Interviewer: The target is a 4'-phosphopantetheinyl transferase from Bacillaceae: MNVYAVKIPEELSDYEFANYLKGITNERKEELVNNLDRTESIRSLFGILLIQQVLYEKGININNISFCYNDYGKPFLYGQNTVHFNISHSGEWVVCATDILPIGIDIEKIKPIDLKIAKLFFSKEEYEFIKSMPNRTKLFTFYEYWTLKESYVKAVGKGLSIPLDSFSILNNKDMYFLKGEHKSKYYFYQPKFNECYALALCTQNSVRDFKITYFKYKNLIH

The starting design is a 91-residue minibinder: MSESERNKKLRKEYKEILKEVIEFVLEQAKEIGATEEQIKKVEELGDAYLKKADKKNFPFINYYSILMDYIFRFEKVIFNYKNDDDYFKLN

Here is the predicted structure of the unmutated complex.
Amino acid sequence: MNVYAVKIPEELSDYEFANYLKGITNERKEELVNNLDRTESIRSLFGILLIQQVLYEKGININNISFCYNDYGKPFLYGQNTVHFNISHSGEWVVCATDILPIGIDIEKIKPIDLKIAKLFFSKEEYEFIKSMPNRTKLFTFYEYWTLKESYVKAVGKGLSIPLDSFSILNNKDMYFLKGEHKSKYYFYQPKFNECYALALCTQNSVRDFKITYFKYKNLIH
Amino acid sequence: MSESERNKKLRKEYKEILKEVIEFVLEQAKEIGATEEQIKKVEELGDAYLKKADKKNFPFINYYSILMDYIFRFEKVIFNYKNDDDYFKLN
Repeated sequence: MNVYAVKIPEELSDYEFANYLKGITNERKEELVNNLDRTESIRSLFGILLIQQVLYEKGININNISFCYNDYGKPFLYGQNTVHFNISHSGEWVVCATDILPIGIDIEKIKPIDLKIAKLFFSKEEYEFIKSMPNRTKLFTFYEYWTLKESYVKAVGKGLSIPLDSFSILNNKDMYFLKGEHKSKYYFYQPKFNECYALALCTQNSVRDFKITYFKYKNLIH
Repeated sequence: MSESERNKKLRKEYKEILKEVIEFVLEQAKEIGATEEQIKKVEELGDAYLKKADKKNFPFINYYSILMDYIFRFEKVIFNYKNDDDYFKLN
């Protein structure tokens, strides 16, 4: 399991944006060019550039790669089967995770929210746990569970067919696991990252150590 | 399943969830005494997000993040704060 991060610019000039677009395939260009939300386009653009940079460093020829989507909208790499990946972006950050087995990653900038919304997305058990936390930590705990649950759904790759409230993640001494699985086939990780963000990973691979590799956006191949 | 059939299924599922979220936030707005103007703005945001899901290139894998973005914009309308930093200073 490897984790990669890039801090992205808030804005790009039209010239800069067009220049970075040269680094991606024509199929992916069409997805970005017609997007009216420039901020989301920048995040998506650097998501593509980040995974391409990662594949280049792994010795995989990015010119022979096609991004495809499974029946649930999860992107995957056509033409090879040794790299599973997942991408997430929030705020100023784009993150990518890779593994030899299916993997999910989710990042969320911690923002104000009415925590009653957790009733819609969390199991009763998870909601009660969040309510039990000290007030000063409830918001962060909400985003911790949100990112853990999203990372699982993304690792499975079945999207909306797995409602977030249909399963429970339990915490035992800062080890997270799925309720009712005696031997979990999925492992959860929360690396140190940035106090303004929640970041979680879910993989089928049991990993002891990993580091976040940081890129500067200007240094991405484009 | 064809890409068109997959996208129709994903769009339907997402819009059902978004409608549930819109109903939930509207009930919360009424419970806390939001003005008619604030409620109208939240409804207009909800309608805009519903229309966004009909776009050809809608990023279905990111739908939970988009739901979170809608909920965040609801909070801004109701609590009348200008940016995230203002909220974190209060907490």

Where does it sit?

Designer: Its first and third helices cover a greasy patch that includes the target's Ile117, Phe121, Trp146 and Leu160, while its fourth lies by the target's Pro112. These structures and outcomes are all model predictions, so experiments might show different effects.

Interviewer: The opening round changes the binder's tyrosine 87 to glutamate. What happens?

Designer: It ranks about the same, so the starting design stays. Tyr87, in the fourth helix, rests against the target's Pro112, and glutamate lets go. That contact seems dispensable in this pose.

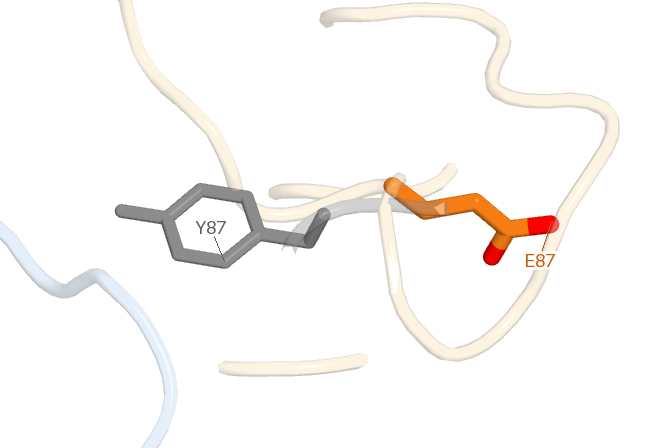
Tyrosine 87 to glutamate, with no target residue close enough to draw; close-ups show old side chains in gray, new ones in orange and target residues in blue. Dashes in these pictures mark polar contacts in a single prediction; some don't hold up in repeat predictions, and the text doesn't count them.

Interviewer: And tyrosine 63 to leucine, in the third helix?

Designer: Predicted affinity holds steady, and the mutation is not kept. Tyrosine hydrogen-bonds to the backbone of the target's Gly159 and Leu160. Leucine cannot, but it still touches Leu160, which may be enough.

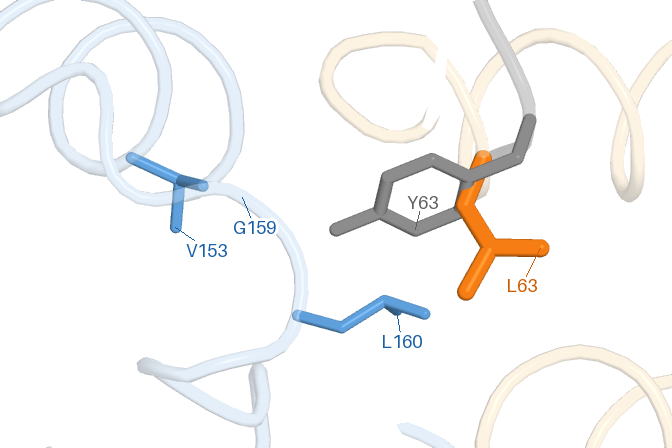
Tyrosine 63 to leucine, near the target's Gly159 and Leu160.

Interviewer: What about tyrosine 87 to lysine?

Designer: The ranking hardly moves, so we stay with the start. Lysine's long carbon stem lies against the target's Pro112, as the ring does. Neither charge seems to matter here.

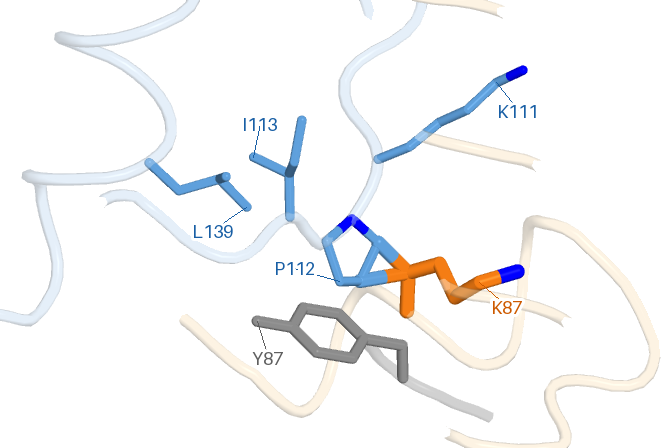
Tyrosine 87 to lysine, near the target's Pro112 and Ile113.

Interviewer: Next door, phenylalanine 88 to histidine?

Designer: It ranks level and is set aside. Phenylalanine leans on the target's Lys111 and Pro112, whereas the more polar histidine finds no lasting partner. This edge apparently contributes little at this stage.

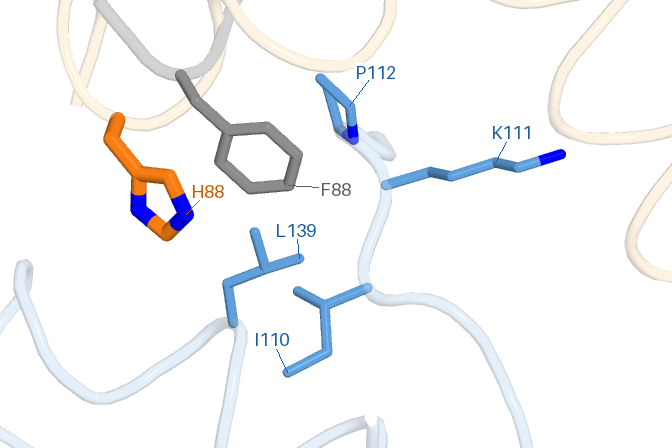
Phenylalanine 88 to histidine, near the target's Lys111 and Pro112.

Interviewer: How does lysine 56 to leucine fare?

Designer: Predicted affinity rises sharply, making this the best design so far. In the loop before the third helix, lysine has no stable contact, and leucine only grazes the target's Leu36. But the pose shifts: the binder's Pro59 meets the target's Tyr69 and Pro75, while the binder's Ile61 leaves Gly73 and Lys74. The gain may come from that reseating more than from leucine's own contact.

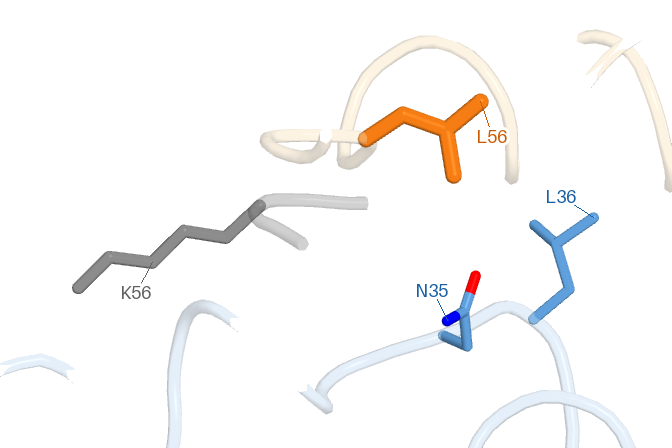
Lysine 56 to leucine, near the target's Asn35 and Leu36.

Interviewer: With Leu56 in place, what does tyrosine 64 to lysine do?

Designer: It ranks far worse and is dropped. From the third helix, Tyr64 nestles among the target's Trp146, Glu150, Leu160 and Leu164. Lysine forms a salt bridge with Glu150 but loses both leucines. The charge pair probably cannot repay the loss of a broad ring in a largely hydrophobic pocket.

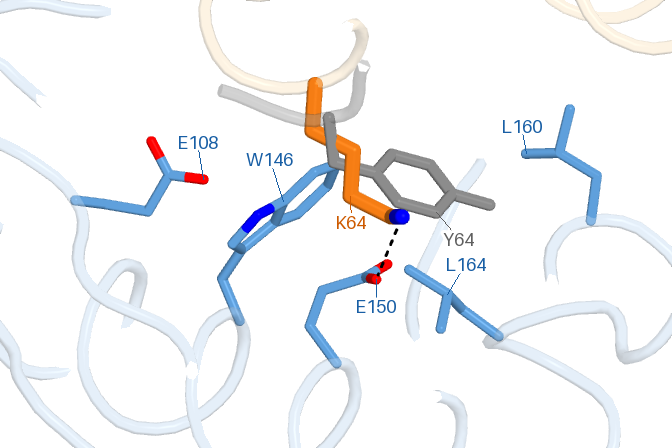
Tyrosine 64 to lysine, among the target's Trp146, Glu150, Leu160 and Leu164.

Interviewer: This round combines phenylalanine 24 to leucine, glutamate 31 to lysine and asparagine 91 to histidine. The result?

Designer: Predicted affinity falls steeply, and none is kept. In the first helix, Leu24 retains the target's Ile117 and Leu120 but loses Lys116. The binder's Glu31 brushes that same lysine, while Lys31 loses touch and could repel it. At the tail, position 91 trades a faint contact with the target's Asn135 for one with Arg136. No single mutation can be blamed.

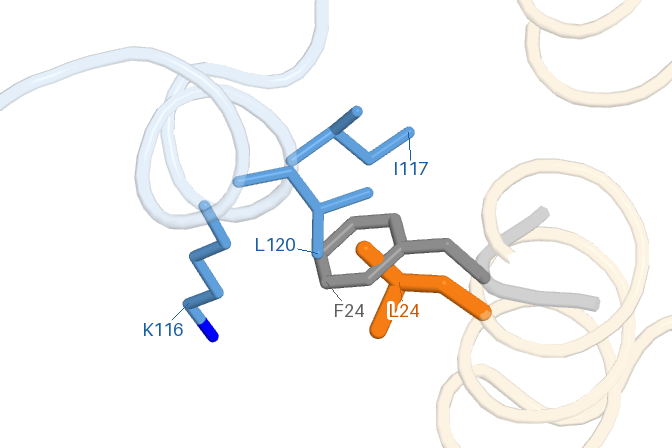
Phenylalanine 24 to leucine, near the target's Lys116, Ile117 and Leu120.

Interviewer: And tyrosine 87 to isoleucine?

Designer: That ranks worse, so tyrosine stays. In the shifted pose, Tyr87 touches the target's Pro112, Ile113 and Leu139 and hydrogen-bonds to the Ile113 backbone. Isoleucine loses that bond and Leu139. The position's larger role now may explain why it tolerated the earlier mutations but not this one.

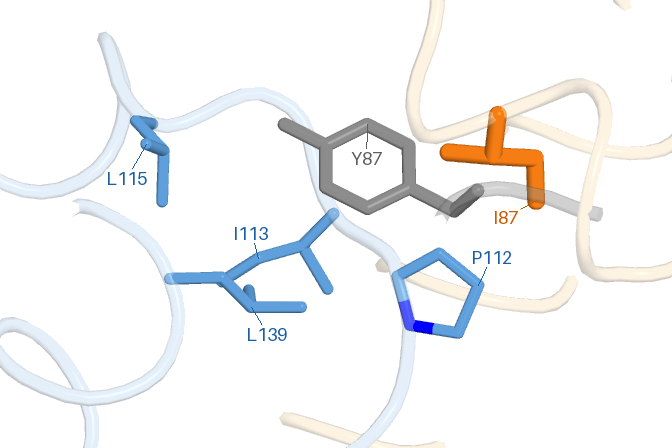
Tyrosine 87 to isoleucine, near the target's Pro112, Ile113 and Leu139.

Interviewer: Back in the loop, isoleucine 61 to valine?

Designer: There is no real change in rank, and it is not adopted. Isoleucine contacts the target's Pro75 and Ile87, with a backbone hydrogen bond to Lys154. Valine merely skims the target's Glu40, suggesting those contacts count for little.

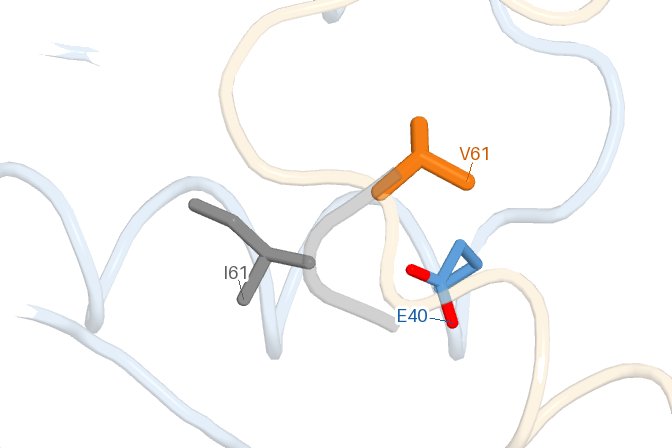
Isoleucine 61 to valine, near the target's Glu40.

Interviewer: What comes of glutamate 75 to alanine?

Designer: A large fall in predicted affinity rules it out. Glu75, in the third helix, lies against the target's Ile113 and Asp114 and hydrogen-bonds to the Asp114 backbone. Alanine seems too short to reach that loop. The salt bridge from the binder's Asp69 to the target's Arg43 also disappears.

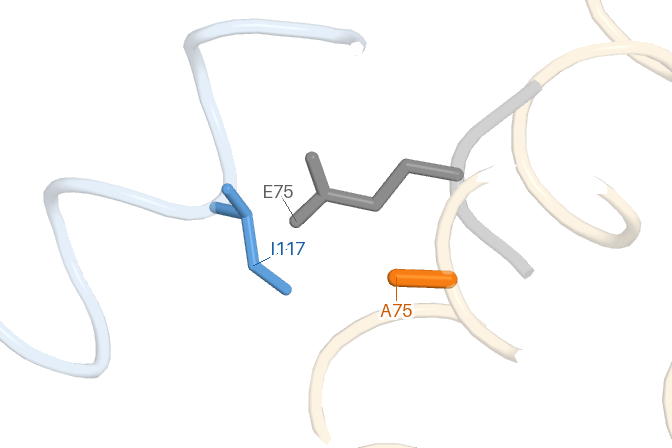
Glutamate 75 to alanine, near the target's Ile117.

Interviewer: Early in the first helix, glutamate 3 to methionine?

Designer: It ranks much the same, and glutamate remains. Glu3 forms a salt bridge with the target's Arg28 but also sits near the target's negative Glu31. Methionine just brushes the target's Glu27, so losing an attraction and a repulsion together may cancel out.

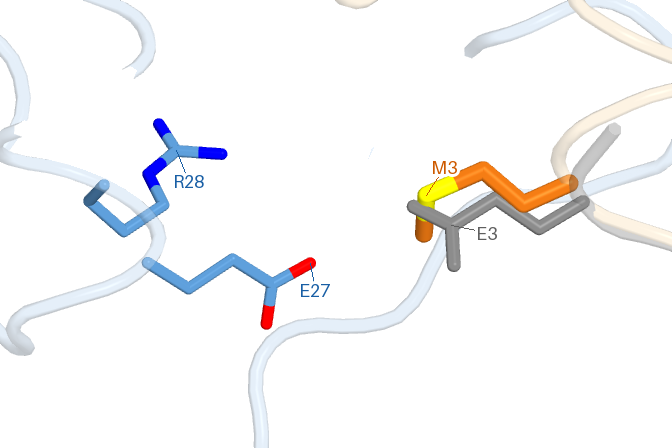
Glutamate 3 to methionine, near the target's Glu27 and Arg28.

Interviewer: At the other end, asparagine 91 to glutamate?

Designer: Predicted affinity falls, so it is discarded. Asparagine only grazes the target's Asn135, and glutamate has no firm contact, which explains little. Other links vanish, including the binder's Gln28 hydrogen bond to the target's Asp114, so the effect may be indirect.

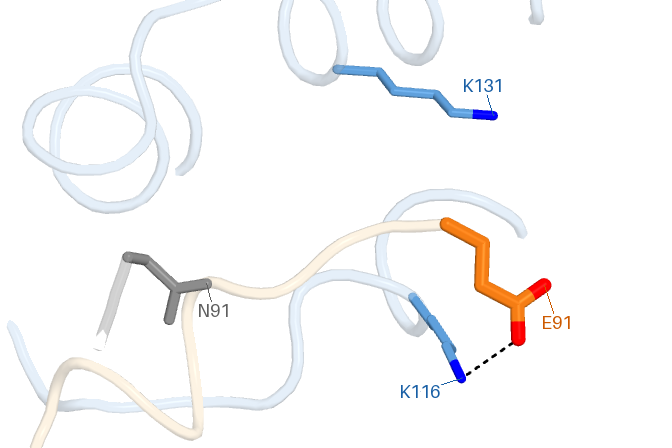
Asparagine 91 to glutamate, near the target's Lys116 and Lys131.

Interviewer: How about asparagine 57 to tyrosine?

Designer: This ranks better and joins Leu56 in the best design so far. Both side chains lie against the target's Glu31 from the binder's loop, though the ring may offer more surface. Elsewhere, the binder's Ile71 gains the target's Ile113 while Pro59 leaves the target's Pro75, so the cause is uncertain.

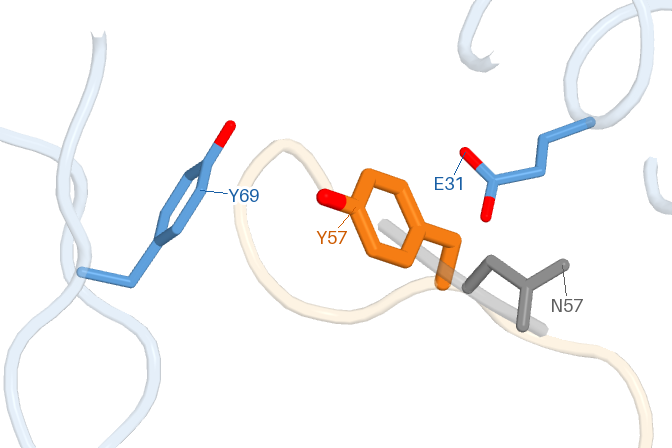
Asparagine 57 to tyrosine, near the target's Glu31 and Tyr69.

Interviewer: From there, arginine 6 to lysine?

Designer: Predicted affinity is essentially unchanged, so arginine stays. From the first helix, Arg6 rests on the target's Tyr69 and Asp71. Lysine hydrogen-bonds to the Tyr69 backbone and touches Asn70 and Asp71. Either long, positive side chain seems to suit this acidic turn.

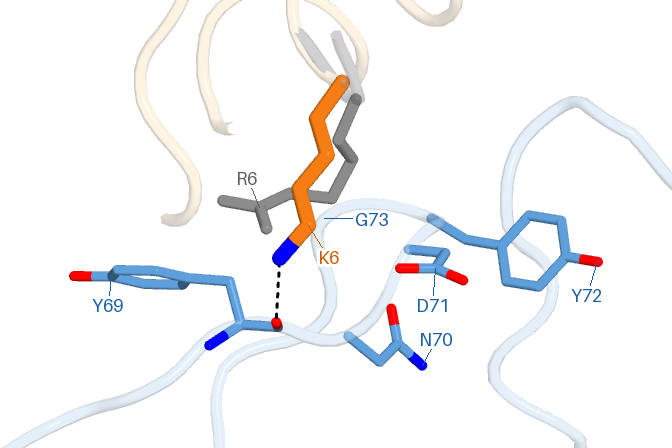
Arginine 6 to lysine, near the target's Tyr69, Asn70 and Asp71.

Interviewer: And arginine 6 to histidine?

Designer: It ranks far worse and goes no further. Histidine hydrogen-bonds to the backbone of the target's Asp71 and Gly73 but loses Tyr69, and the binder's Leu10 comes off the target's Tyr72. A short, mostly neutral ring probably lacks the reach and charge that arginine and lysine share.

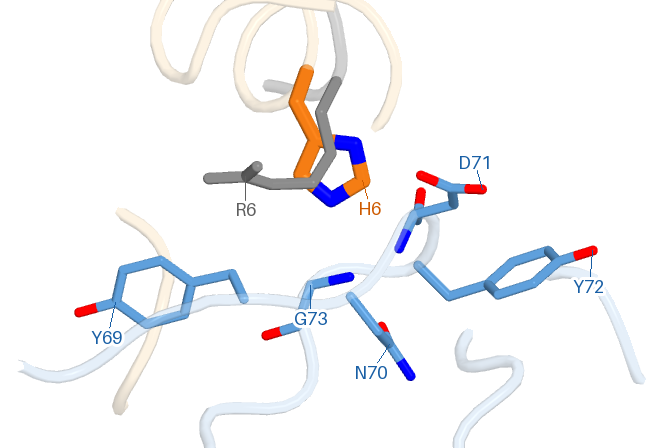
Arginine 6 to histidine, near the target's Asp71, Tyr72 and Gly73.

Interviewer: What does methionine 1 to aspartate do?

Designer: It lowers predicted affinity and is left out. Methionine lightly touches the target's Asp71. Aspartate does not, and the binder's Arg6 loses Asp71 too. Negative charge may be unwelcome near that acidic residue.

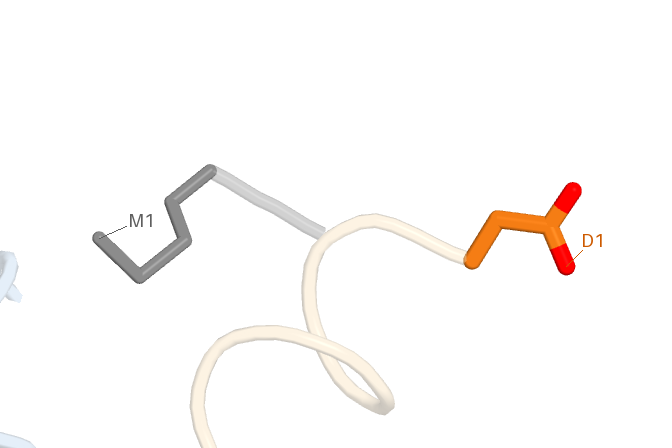
Methionine 1 to aspartate, with no target residue close enough to draw.

Interviewer: This round brings isoleucine 61 to asparagine, phenylalanine 72 to glutamine and glutamate 75 to threonine. How does it go?

Designer: Predicted affinity rises, and all three are carried forward. Ile61 by now has no lasting contact, while asparagine brushes the target's Asn86, Ile87 and Lys154. In the third helix, Phe72 leans on the target's Lys111 and Pro112. Glutamine keeps Lys111 and adds hydrogen bonds to Tyr143 and the Lys109 backbone. Thr75 gives up the target's Asp114 but, unlike alanine, still reaches Ile113, and adds Pro112. Any of these could help, but none is isolated.

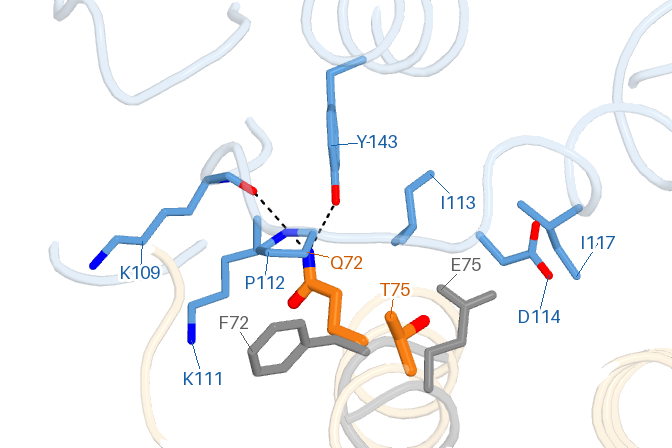
Phenylalanine 72 to glutamine and glutamate 75 to threonine, near the target's Lys109, Pro112, Ile113 and Tyr143.

Interviewer: Which design is best overall?

Designer: That last one, carrying Leu56, Tyr57, Asn61, Gln72 and Thr75. It ranks far better than the start, with a confidently predicted interface.

Its sequence is: MSESERNKKLRKEYKEILKEVIEFVLEQAKEIGATEEQIKKVEELGDAYLKKADKLYFPFNNYYSILMDYIQRFTKVIFNYKNDDDYFKLN

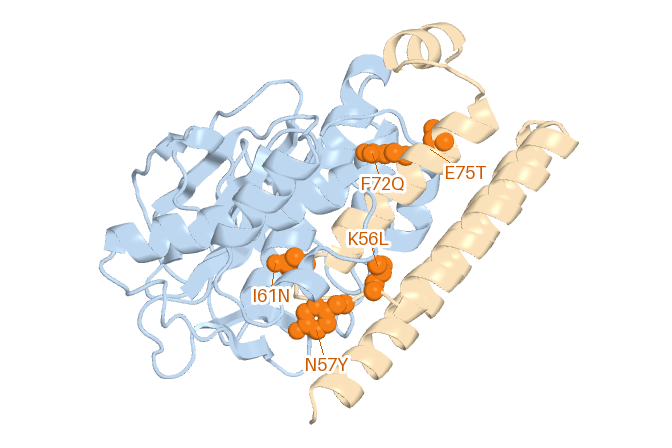
The final complex, with the target pale blue, the binder pale orange and side chains that differ from the start as orange spheres.

Interviewer: So what does this target want from a binder?

Designer: The predictions favor a hydrophobic core, with the binder's Tyr64 among the target's Trp146, Leu160 and Leu164. The binder's Ile17, Val21, Phe24, Leu67, Met68 and Ile71 cover the surface around it, though none is varied alone. In the binder's loop, they favor leucine at 56 and tyrosine at 57.

Around the rim, they favor a long, positive side chain at 6 beside the target's Asp71, enough side chain at 75 to reach the target's Ile113, and, in the shifted pose, tyrosine at 87. Hydrogen-bonding glutamine at 72 is supported only in combination. Positions 3, 61, 63 and 88 tolerate the changes tried.

The things to avoid, by these predictions, are lysine in the pocket at 64, histidine at 6, alanine at 75, isoleucine at 87, and an acidic residue at either end of the chain.